The target is antibiotic biosynthesis monooxygenase from Celeribacter.

Target sequence: MNIQMIETVIFQLAEGATETDLAARAQDLEAYFLTFPGYLGRALYKREDGNWVDQISWADQATMEACDAGFRDHPAAAPYMALVKPESVIMHRTPPIFAKAADLEAA

Starting nanobody, numbered sequentially along the chain: QLQLVESGGGLVQAGGSLRLSCTASGSTDHAGWFRQGPGKEREFVAYILDFVDFPYYADSVKGRFTISRDNAKNTLYLQMNSLKSEDTAVYYCAAIDRANDELNVWGKGTRVTVSS

Structure prediction before any mutation:
């Protein structure tokens, strides 16, 4: 599948939240994302300015929107979002002008 | 430029209800409510992330306040039930204006007074 949409969510951790907790809660959410055939990949990383980036590659906009619509009701959502400072969230959703996925895990 | 106008504040008896409204001059990515009580610093009340429709609440208001949006009207609501004297404050609406790369855009506030 081709990557047709990149979703980038940028945020700060809530007071008292740790990187270890964020990684664990991100892993819990992975089971939800894997239910979507158009979910192509995800990276969660910390920028040098201290902001966190959850970046997701989607096969199409419709799959991304379906995932967003169900997110609130999935039991892994609230524990993950509790680690996020809500007023810090910046979100970008845009088609890439170039995207390639190496065949590392498709075997 | 994004502008926010709050309304719906007033005087209410403890245990009563009020609904605050915040009308935006354009679309926002996410928005929320903050408040400042007499002699206190501004504090978080509720926030909503539009793209996943996910609400956040301060512990002090959970179960009593509900944040919601009407996107057709560019309006954010705060339904405040079971009001307490501690809820007396000026309530501010805030939103992110990404077109201008501003951290928060604030309204002028609406006053809520809860009498015992």
């Amino acid at each position: 599948m081709n990557i047709q949409m990149i979703e980038t969510v940028i945020f700060q951790l809530a007071e008292g939240a740790t990187e270890t907790d964020l990684a664990a809660r991100a892993q819990d959410l992975e089971a939800y994302f894997l239910t979507f055939p158009g979910y192509l990949g995800r990276a969660l990383y910390k920028r040098e300015d201290g902001n966190w980036v959850d970046q997701i590659s989607w096969a199409d906009q419709a799959t991304m929107e379906a995932c967003d619509a169900g997110f609130r009701d999935h039991p892994a959502a609230a524990p993950y979002m509790a680690l996020v400072k809500p007023e810090s969230v910046i979100m970008h959703r845009t088609p890439p002008i170039f995207a390639k996925a190496a065949d590392l895990e498709a075997a | 430029q994004l502008q926010l106008v709050e309304s719906g504040g007033g005087l209410v008896q403890a245990g009563g209800s009020l609904r605050l409204s915040c009308t935006a001059s354009g679309s926002t990515d996410h928005a929320g409510w903050f408040r400042q009580g007499p002699g206190k610093e501004r504090e978080f009340v509720a926030y909503i992330l539009d793209f996943v429709d996910f609400p956040y609440y301060a512990d002090s208001v959970k179960g009593r306040f509900t944040i919601s949006r009407d996107n057709a009207k560019n309006t954010l609501y705060l339904q405040m039930n079971s009001l307490k004297s501690e809820d007396t404050a000026v309530y501010y609406c805030a939103a992110i204006d990404r077109a201008n790369d501003e951290l928060n855009v604030w309204g002028k506030g609406t006053r809520v007074t809860v009498s015992s």

Nothing here is measured; every structure and every effect on binding is a computed prediction.

The first design changes the binder's tyrosine 47 to lysine, and predicted binding drops. The tyrosine ring lies against the target's Pro86 and Glu87. Lysine could in principle pair with that glutamate, but the variant cannot be placed reliably on the target, so there is no evidence that it does. The starting sequence remains the working design.

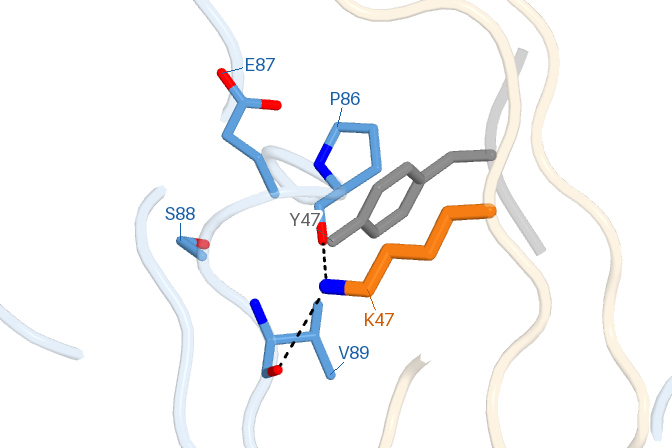
Tyrosine 47 to lysine near the target's Pro86 and Glu87, with the old side chain gray, the new one orange and target residues blue. Throughout, dashed lines are the polar contacts of just the one model drawn; the text counts only contacts that most of the models share.

For tyrosine 47 to alanine, the prediction is weaker binding. Alanine removes the ring without adding a charge, and again no dependable pose emerges. Taken with the lysine result, this suggests that what matters is the broad aromatic face against the target's Pro86 and Glu87.

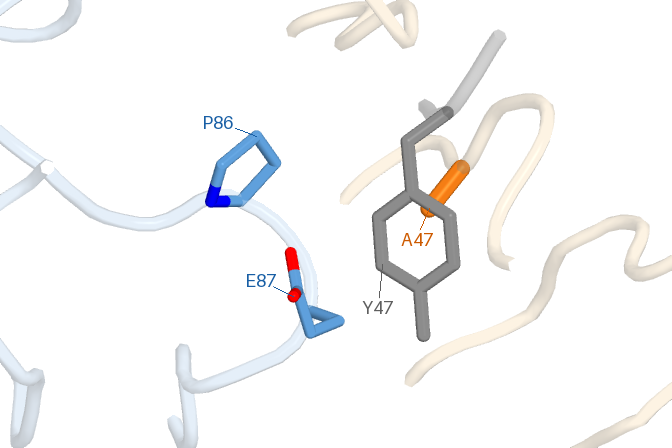
Tyrosine 47 to alanine, beside the target's Pro86 and Glu87.

Combining tyrosine 47 to proline with aspartate 53 to glycine is predicted to reduce binding. Besides the ring, this removes the carboxylate that forms a salt bridge with the target's Arg72. Proline constrains a backbone and glycine loosens it, so the binder's shape may also suffer. The new arrangement is uncertain, and the two effects cannot be separated.

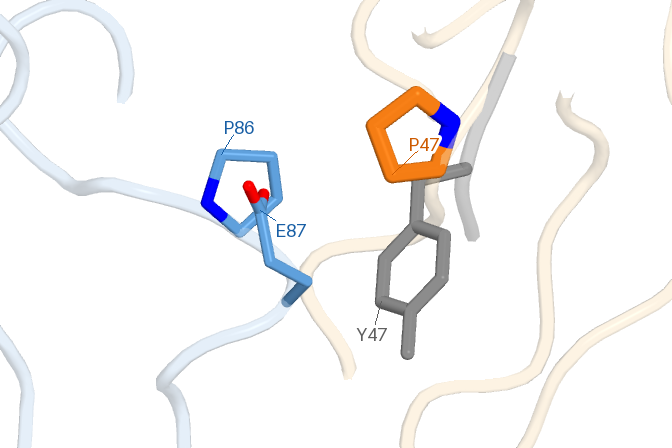
Tyrosine 47 to proline, laid onto the earlier pose beside the target's Pro86 and Glu87.

With arginine 98 to methionine, the variant is expected to match the working design. Arg98 rests against the target's Ile90, a nonpolar contact that methionine could plausibly make too, although the model is too uncertain to show it. The positive charge seems unimportant here, but with nothing gained, Arg98 stays.

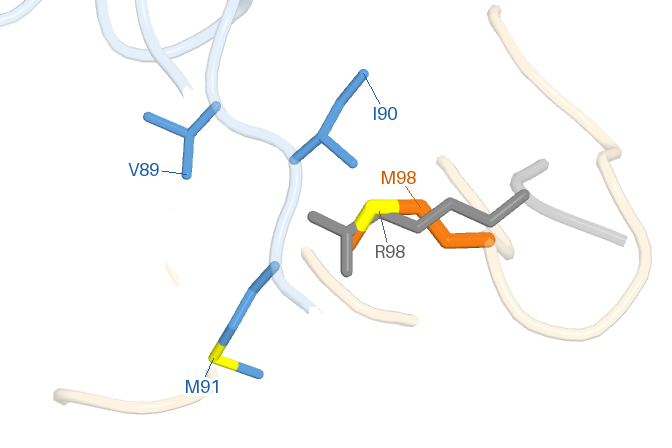
Arginine 98 to methionine, near the target's Val89, Ile90 and Met91.

Compared with the working design, a binder carrying histidine 30 to leucine and tyrosine 56 to arginine shows a loss of predicted affinity. His30 sits against the target's Val89, while Tyr56 covers Met81 and Pro86 and hydrogen-bonds to the Met81 backbone. Both sites change at once and the resulting pose is unreliable, so either substitution could be responsible.

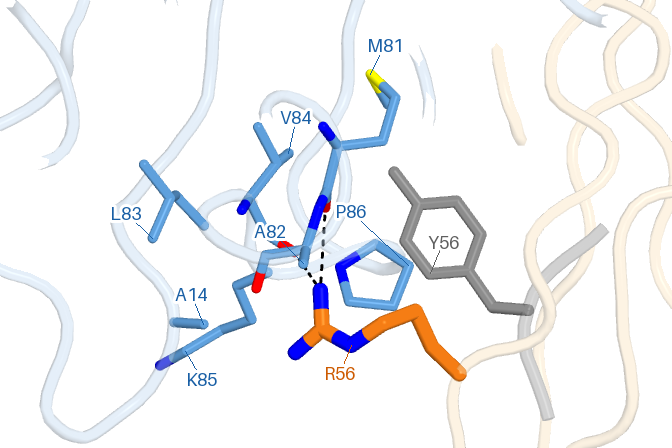
Tyrosine 56 to arginine, with the target's Ala14 and the stretch from Met81 to Pro86.

Given leucine 49 to phenylalanine and arginine 98 to leucine, predicted binding falls. The original side chains touch the target's Val89 and Ile90, respectively. Since position 98 tolerates methionine, I suspect that the larger, stiffer ring at 49 fits poorly, but there is no trustworthy pose to check this against.

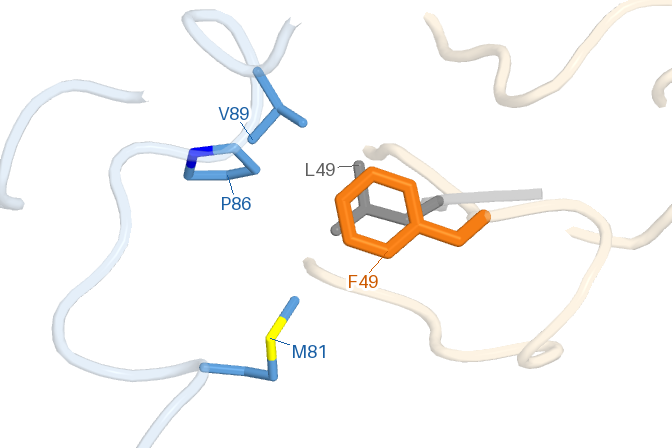
Leucine 49 to phenylalanine, among the target's Met81, Pro86 and Val89.

Tyrosine 56 to aspartate is predicted to be worse. The new contacts are unresolved, but aspartate is much shorter than tyrosine and prefers water to a nonpolar surface. It probably can neither cover the target's Met81 and Pro86 nor reproduce the hydroxyl's bond to the Met81 backbone.

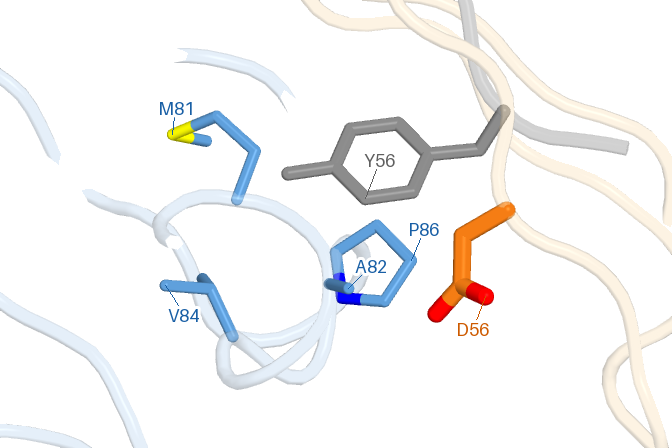
Tyrosine 56 to aspartate, near the target's Met81, Ala82, Val84 and Pro86.

Pairing leucine 49 to tyrosine with arginine 98 to glycine reduces computed binding. An aromatic ring again replaces the leucine beside the target's Val89, while glycine leaves no side chain to meet Ile90. Crowding at one position and lost packing at the other are both plausible, and the variant takes up no clear pose that would distinguish them.

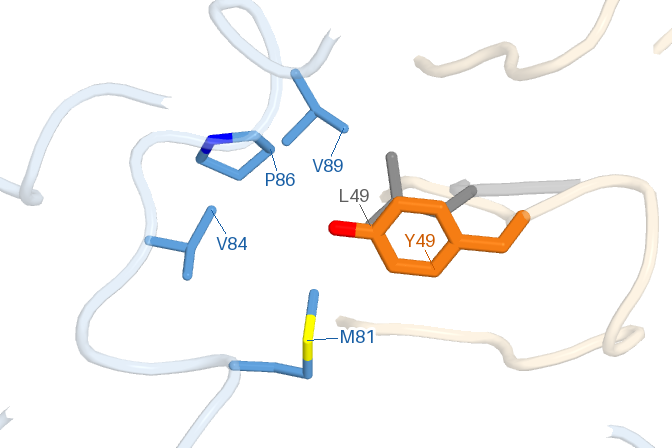
Leucine 49 to tyrosine, with the target's Met81, Val84, Pro86 and Val89.

Change phenylalanine 54 to aspartate, and the working design is expected to remain the better binder. Phe54 nestles against Arg72, Ala78 and Met81, all in helical parts of the target. The variant's placement is doubtful, but a possible attraction to Arg72 apparently does not repay putting a charge where the ring covers nonpolar surface.

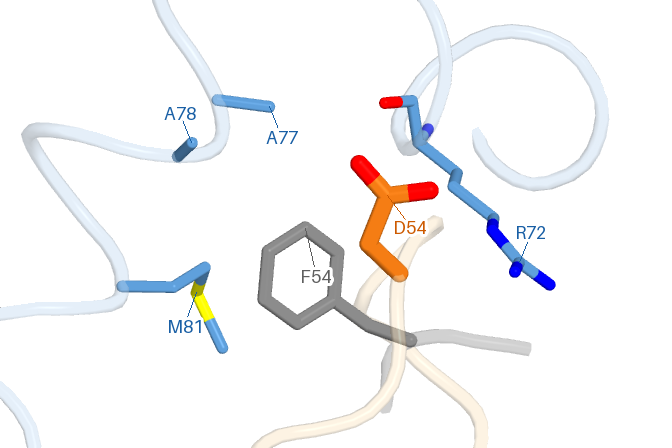
Phenylalanine 54 to aspartate, laid onto the earlier pose near the target's Arg72, Ala78 and Met81.

The binder carrying phenylalanine 51 to glutamate loses predicted affinity. Phe51 lies on Val9 and Met91, hydrophobic residues on the target's strands. Burying a carboxylate there would be costly, which is the likely explanation, though the model gives no firm position for the glutamate.

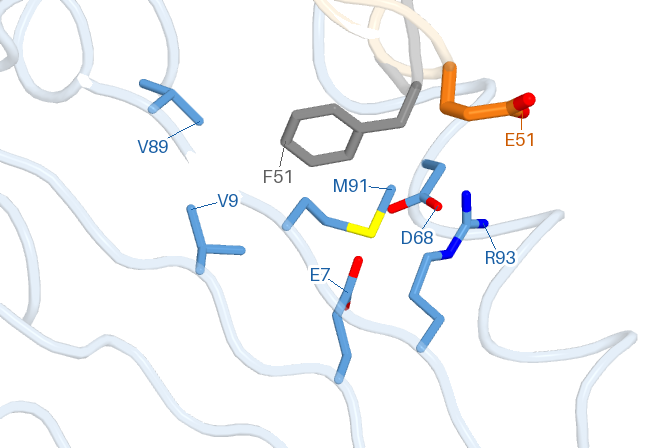
Phenylalanine 51 to glutamate, laid onto the earlier pose near the target's Val9, Met91 and Arg93.

With tyrosine 56 to arginine alone, predicted binding drops. This substitution could therefore account for the earlier loss alongside leucine at position 30. The pose is again undetermined, but with both arginine and aspartate disfavored, the target's Met81 and Pro86 seem to prefer a neutral ring to a charge of either sign. The working design is still the starting sequence.

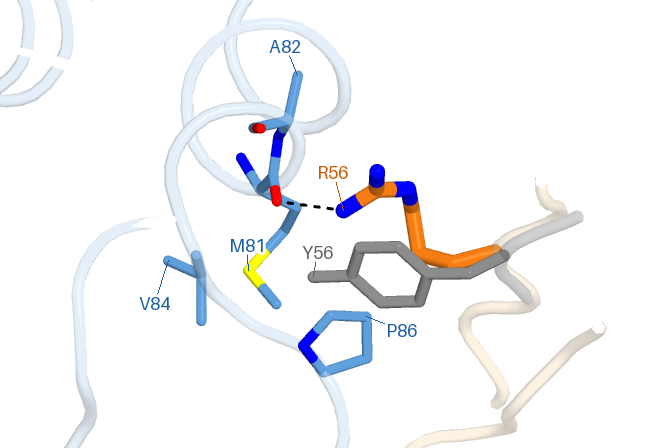
Tyrosine 56 to arginine, beside the target's Met81, Ala82, Val84 and Pro86.

For valine 52 to isoleucine together with aspartate 101 to proline, the prediction is better binding. Ile52 keeps valine's contacts with the target's Asp68 and Phe71 and also reaches Met91, while the binder's Phe54 picks up the target's Ala77. Neither residue at 101 makes a persistent contact. Fuller packing at 52 is the visible explanation, but proline could help by stiffening its loop. Both substitutions enter the working design.

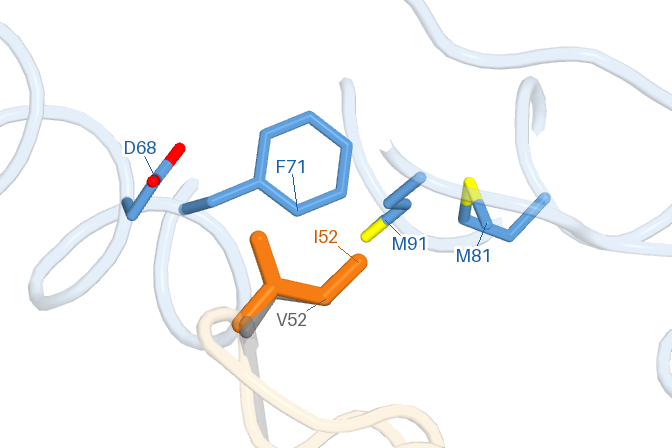
Valine 52 to isoleucine, among the target's Asp68, Phe71, Met81 and Met91.

Changing aspartate 53 to serine does essentially nothing to predicted binding. The salt bridge to the target's Arg72 disappears, while the backbone hydrogen bond to that residue survives. The charge pair thus seems to contribute little, as is common when water competes for both partners. The working design keeps Asp53.

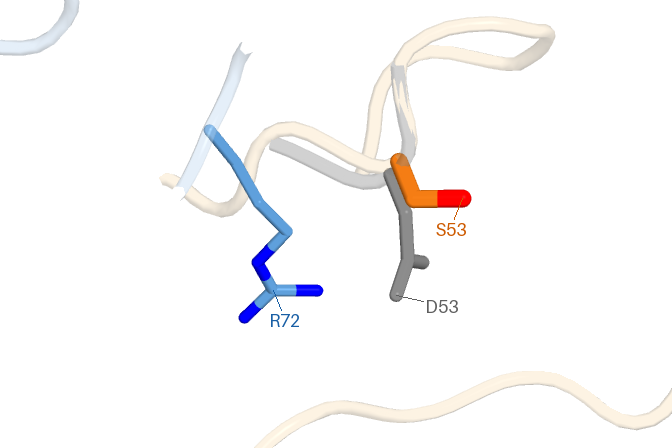
Aspartate 53 to serine, next to the target's Arg72.

With histidine 30 to asparagine, the variant is expected to outperform the working design. Histidine at this stage leans on the target's Val89 and Met91, whereas the smaller amide hydrogen-bonds to the Val89 backbone. Elsewhere, the binder's Phe51 trades the target's Arg93 for Val9, Ile52 gains Met81, and Phe54 leaves Ala77. The directed bond probably suits this target loop better than simple packing, though the rearrangement may also help. Asn30 is carried forward.

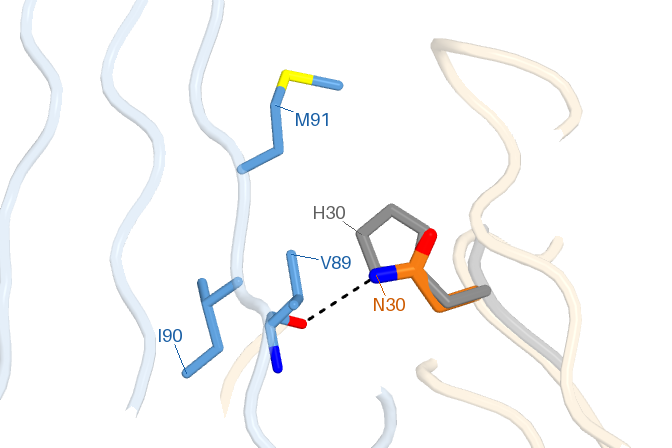
Histidine 30 to asparagine, alongside the target's Val89, Ile90 and Met91.

Against that working design, the binder carrying isoleucine 96 to arginine shows a large gain in predicted affinity. Isoleucine only grazes the target's Val89. Arginine hydrogen-bonds to the backbone of Glu87 and Val89 and lies against Ile90, presumably because it has both the reach and the donor groups to satisfy backbone carbonyls. The binder's Phe34 also comes to rest on Glu87, and its Pro101 on the target's Ile90 and His92. Arg96 joins the working design.

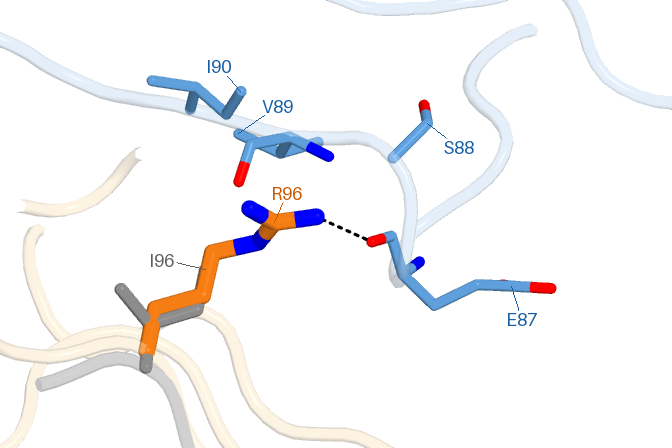
Isoleucine 96 to arginine, with the target's Glu87, Ser88, Val89 and Ile90.

Given isoleucine 52 to threonine, modelled binding weakens. Threonine still touches the target's Asp68 and Phe71 but no longer reaches Met81. The binder's Phe51 shifts from the target's Val9 to Asp68 and Arg93, Phe54 meets Phe71, and Asp53 loses its salt bridge. Since that bridge seems dispensable, poorer hydrophobic packing around the smaller, polar side chain is the likelier cause. Ile52 stays.

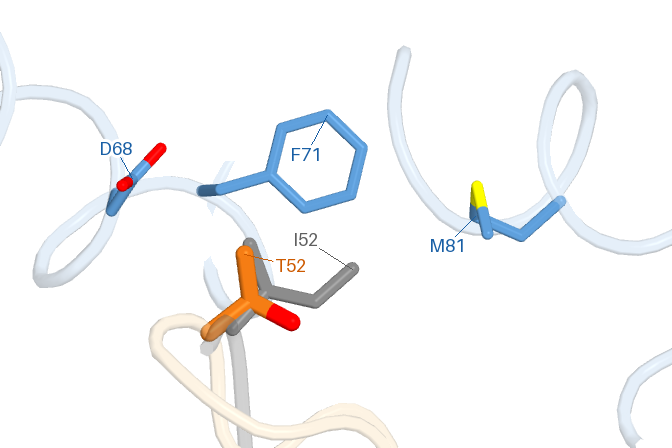
Isoleucine 52 to threonine, facing the target's Asp68, Phe71 and Met81.

Proline 55 to alanine is predicted to make no real difference. Proline only brushes the target's Arg72, and alanine makes no lasting contact, while the binder's Asp53 adds some packing against that arginine. The position looks peripheral, and the working design retains Pro55.

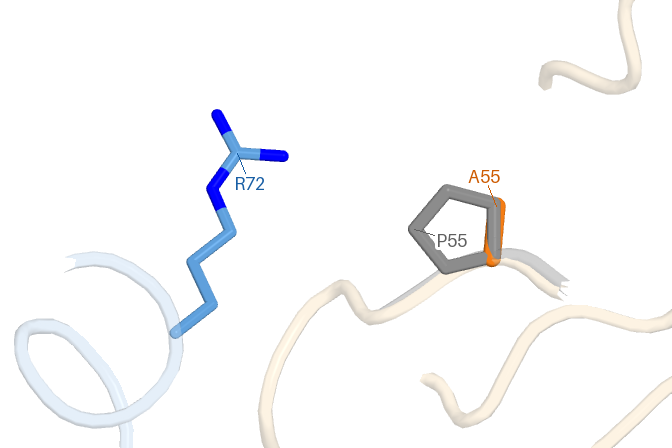
Proline 55 to alanine, near the target's Arg72.

Phenylalanine 54 to arginine, combined with proline 101 to alanine, sharply reduces predicted binding. Arg54 holds none of the ring's contacts with the target's Arg72, Ala78 and Met81, and Arg72 may repel it. Ala101 merely skims Ile90 and Met91, where proline sits against Ile90 and His92. The binder's Phe44, Phe51 and Ile52 also let go of the target's Pro86, Val9 and Asp68, respectively, and new contacts elsewhere evidently do not compensate. The earlier aspartate result at 54 points to the missing ring, but both substitutions may contribute, and neither is kept.

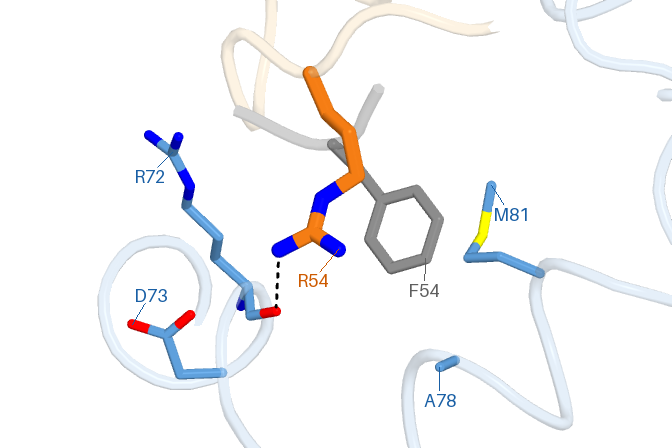
Phenylalanine 54 to arginine, with the target's Arg72, Asp73, Ala78 and Met81.

The best design of the series carries histidine 30 to asparagine, valine 52 to isoleucine, isoleucine 96 to arginine and aspartate 101 to proline. It is predicted to bind far better than the start, and its interface is modelled with confidence.

Final sequence: QLQLVESGGGLVQAGGSLRLSCTASGSTDNAGWFRQGPGKEREFVAYILDFIDFPYYADSVKGRFTISRDNAKNTLYLQMNSLKSEDTAVYYCAARDRANPELNVWGKGTRVTVSS

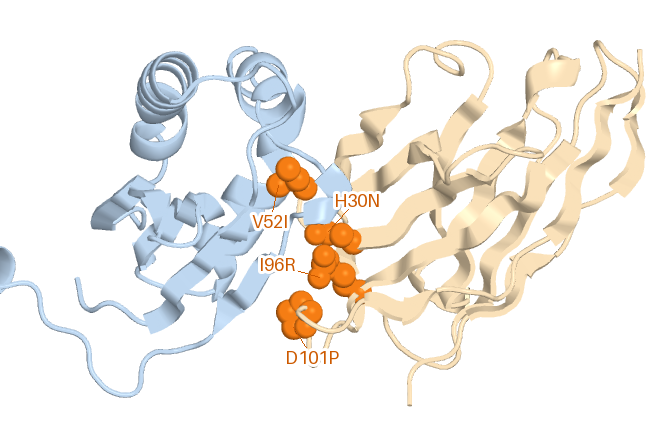
The whole final complex, with the target pale blue, the binder pale orange and the side chains that differ from the start as orange spheres.

Against this target, the predictions favor a hydrophobic, largely aromatic binding surface: Tyr47 on the target's Pro86 and Glu87, Phe51 on Val9 and Met91, Phe54 on Arg72, Ala78 and Met81, and Tyr56 on Met81 and Pro86. Among these rings, binder position 52 does best with isoleucine, a nonpolar side chain long enough to reach the target's Met81. The binder's Phe34, Phe44 and Glu102 add contacts whose importance is untested.

The predictions also favor side chains that hydrogen-bond to the target's backbone at Glu87 and Val89, supplied by Asn30 and especially Arg96. The binder's Pro101 sits nearby on the target's Ile90 and His92, although its own contribution is never isolated.

Binder positions 53, 55 and 98 appear more forgiving, accepting serine, alanine and methionine, respectively. The changes to avoid are charged residues in place of the rings at 47, 51, 54 and 56, alanine at 47, and a small polar residue at 52. More tentatively, since the evidence comes only from paired substitutions, position 49 is better left as leucine than enlarged to an aromatic ring.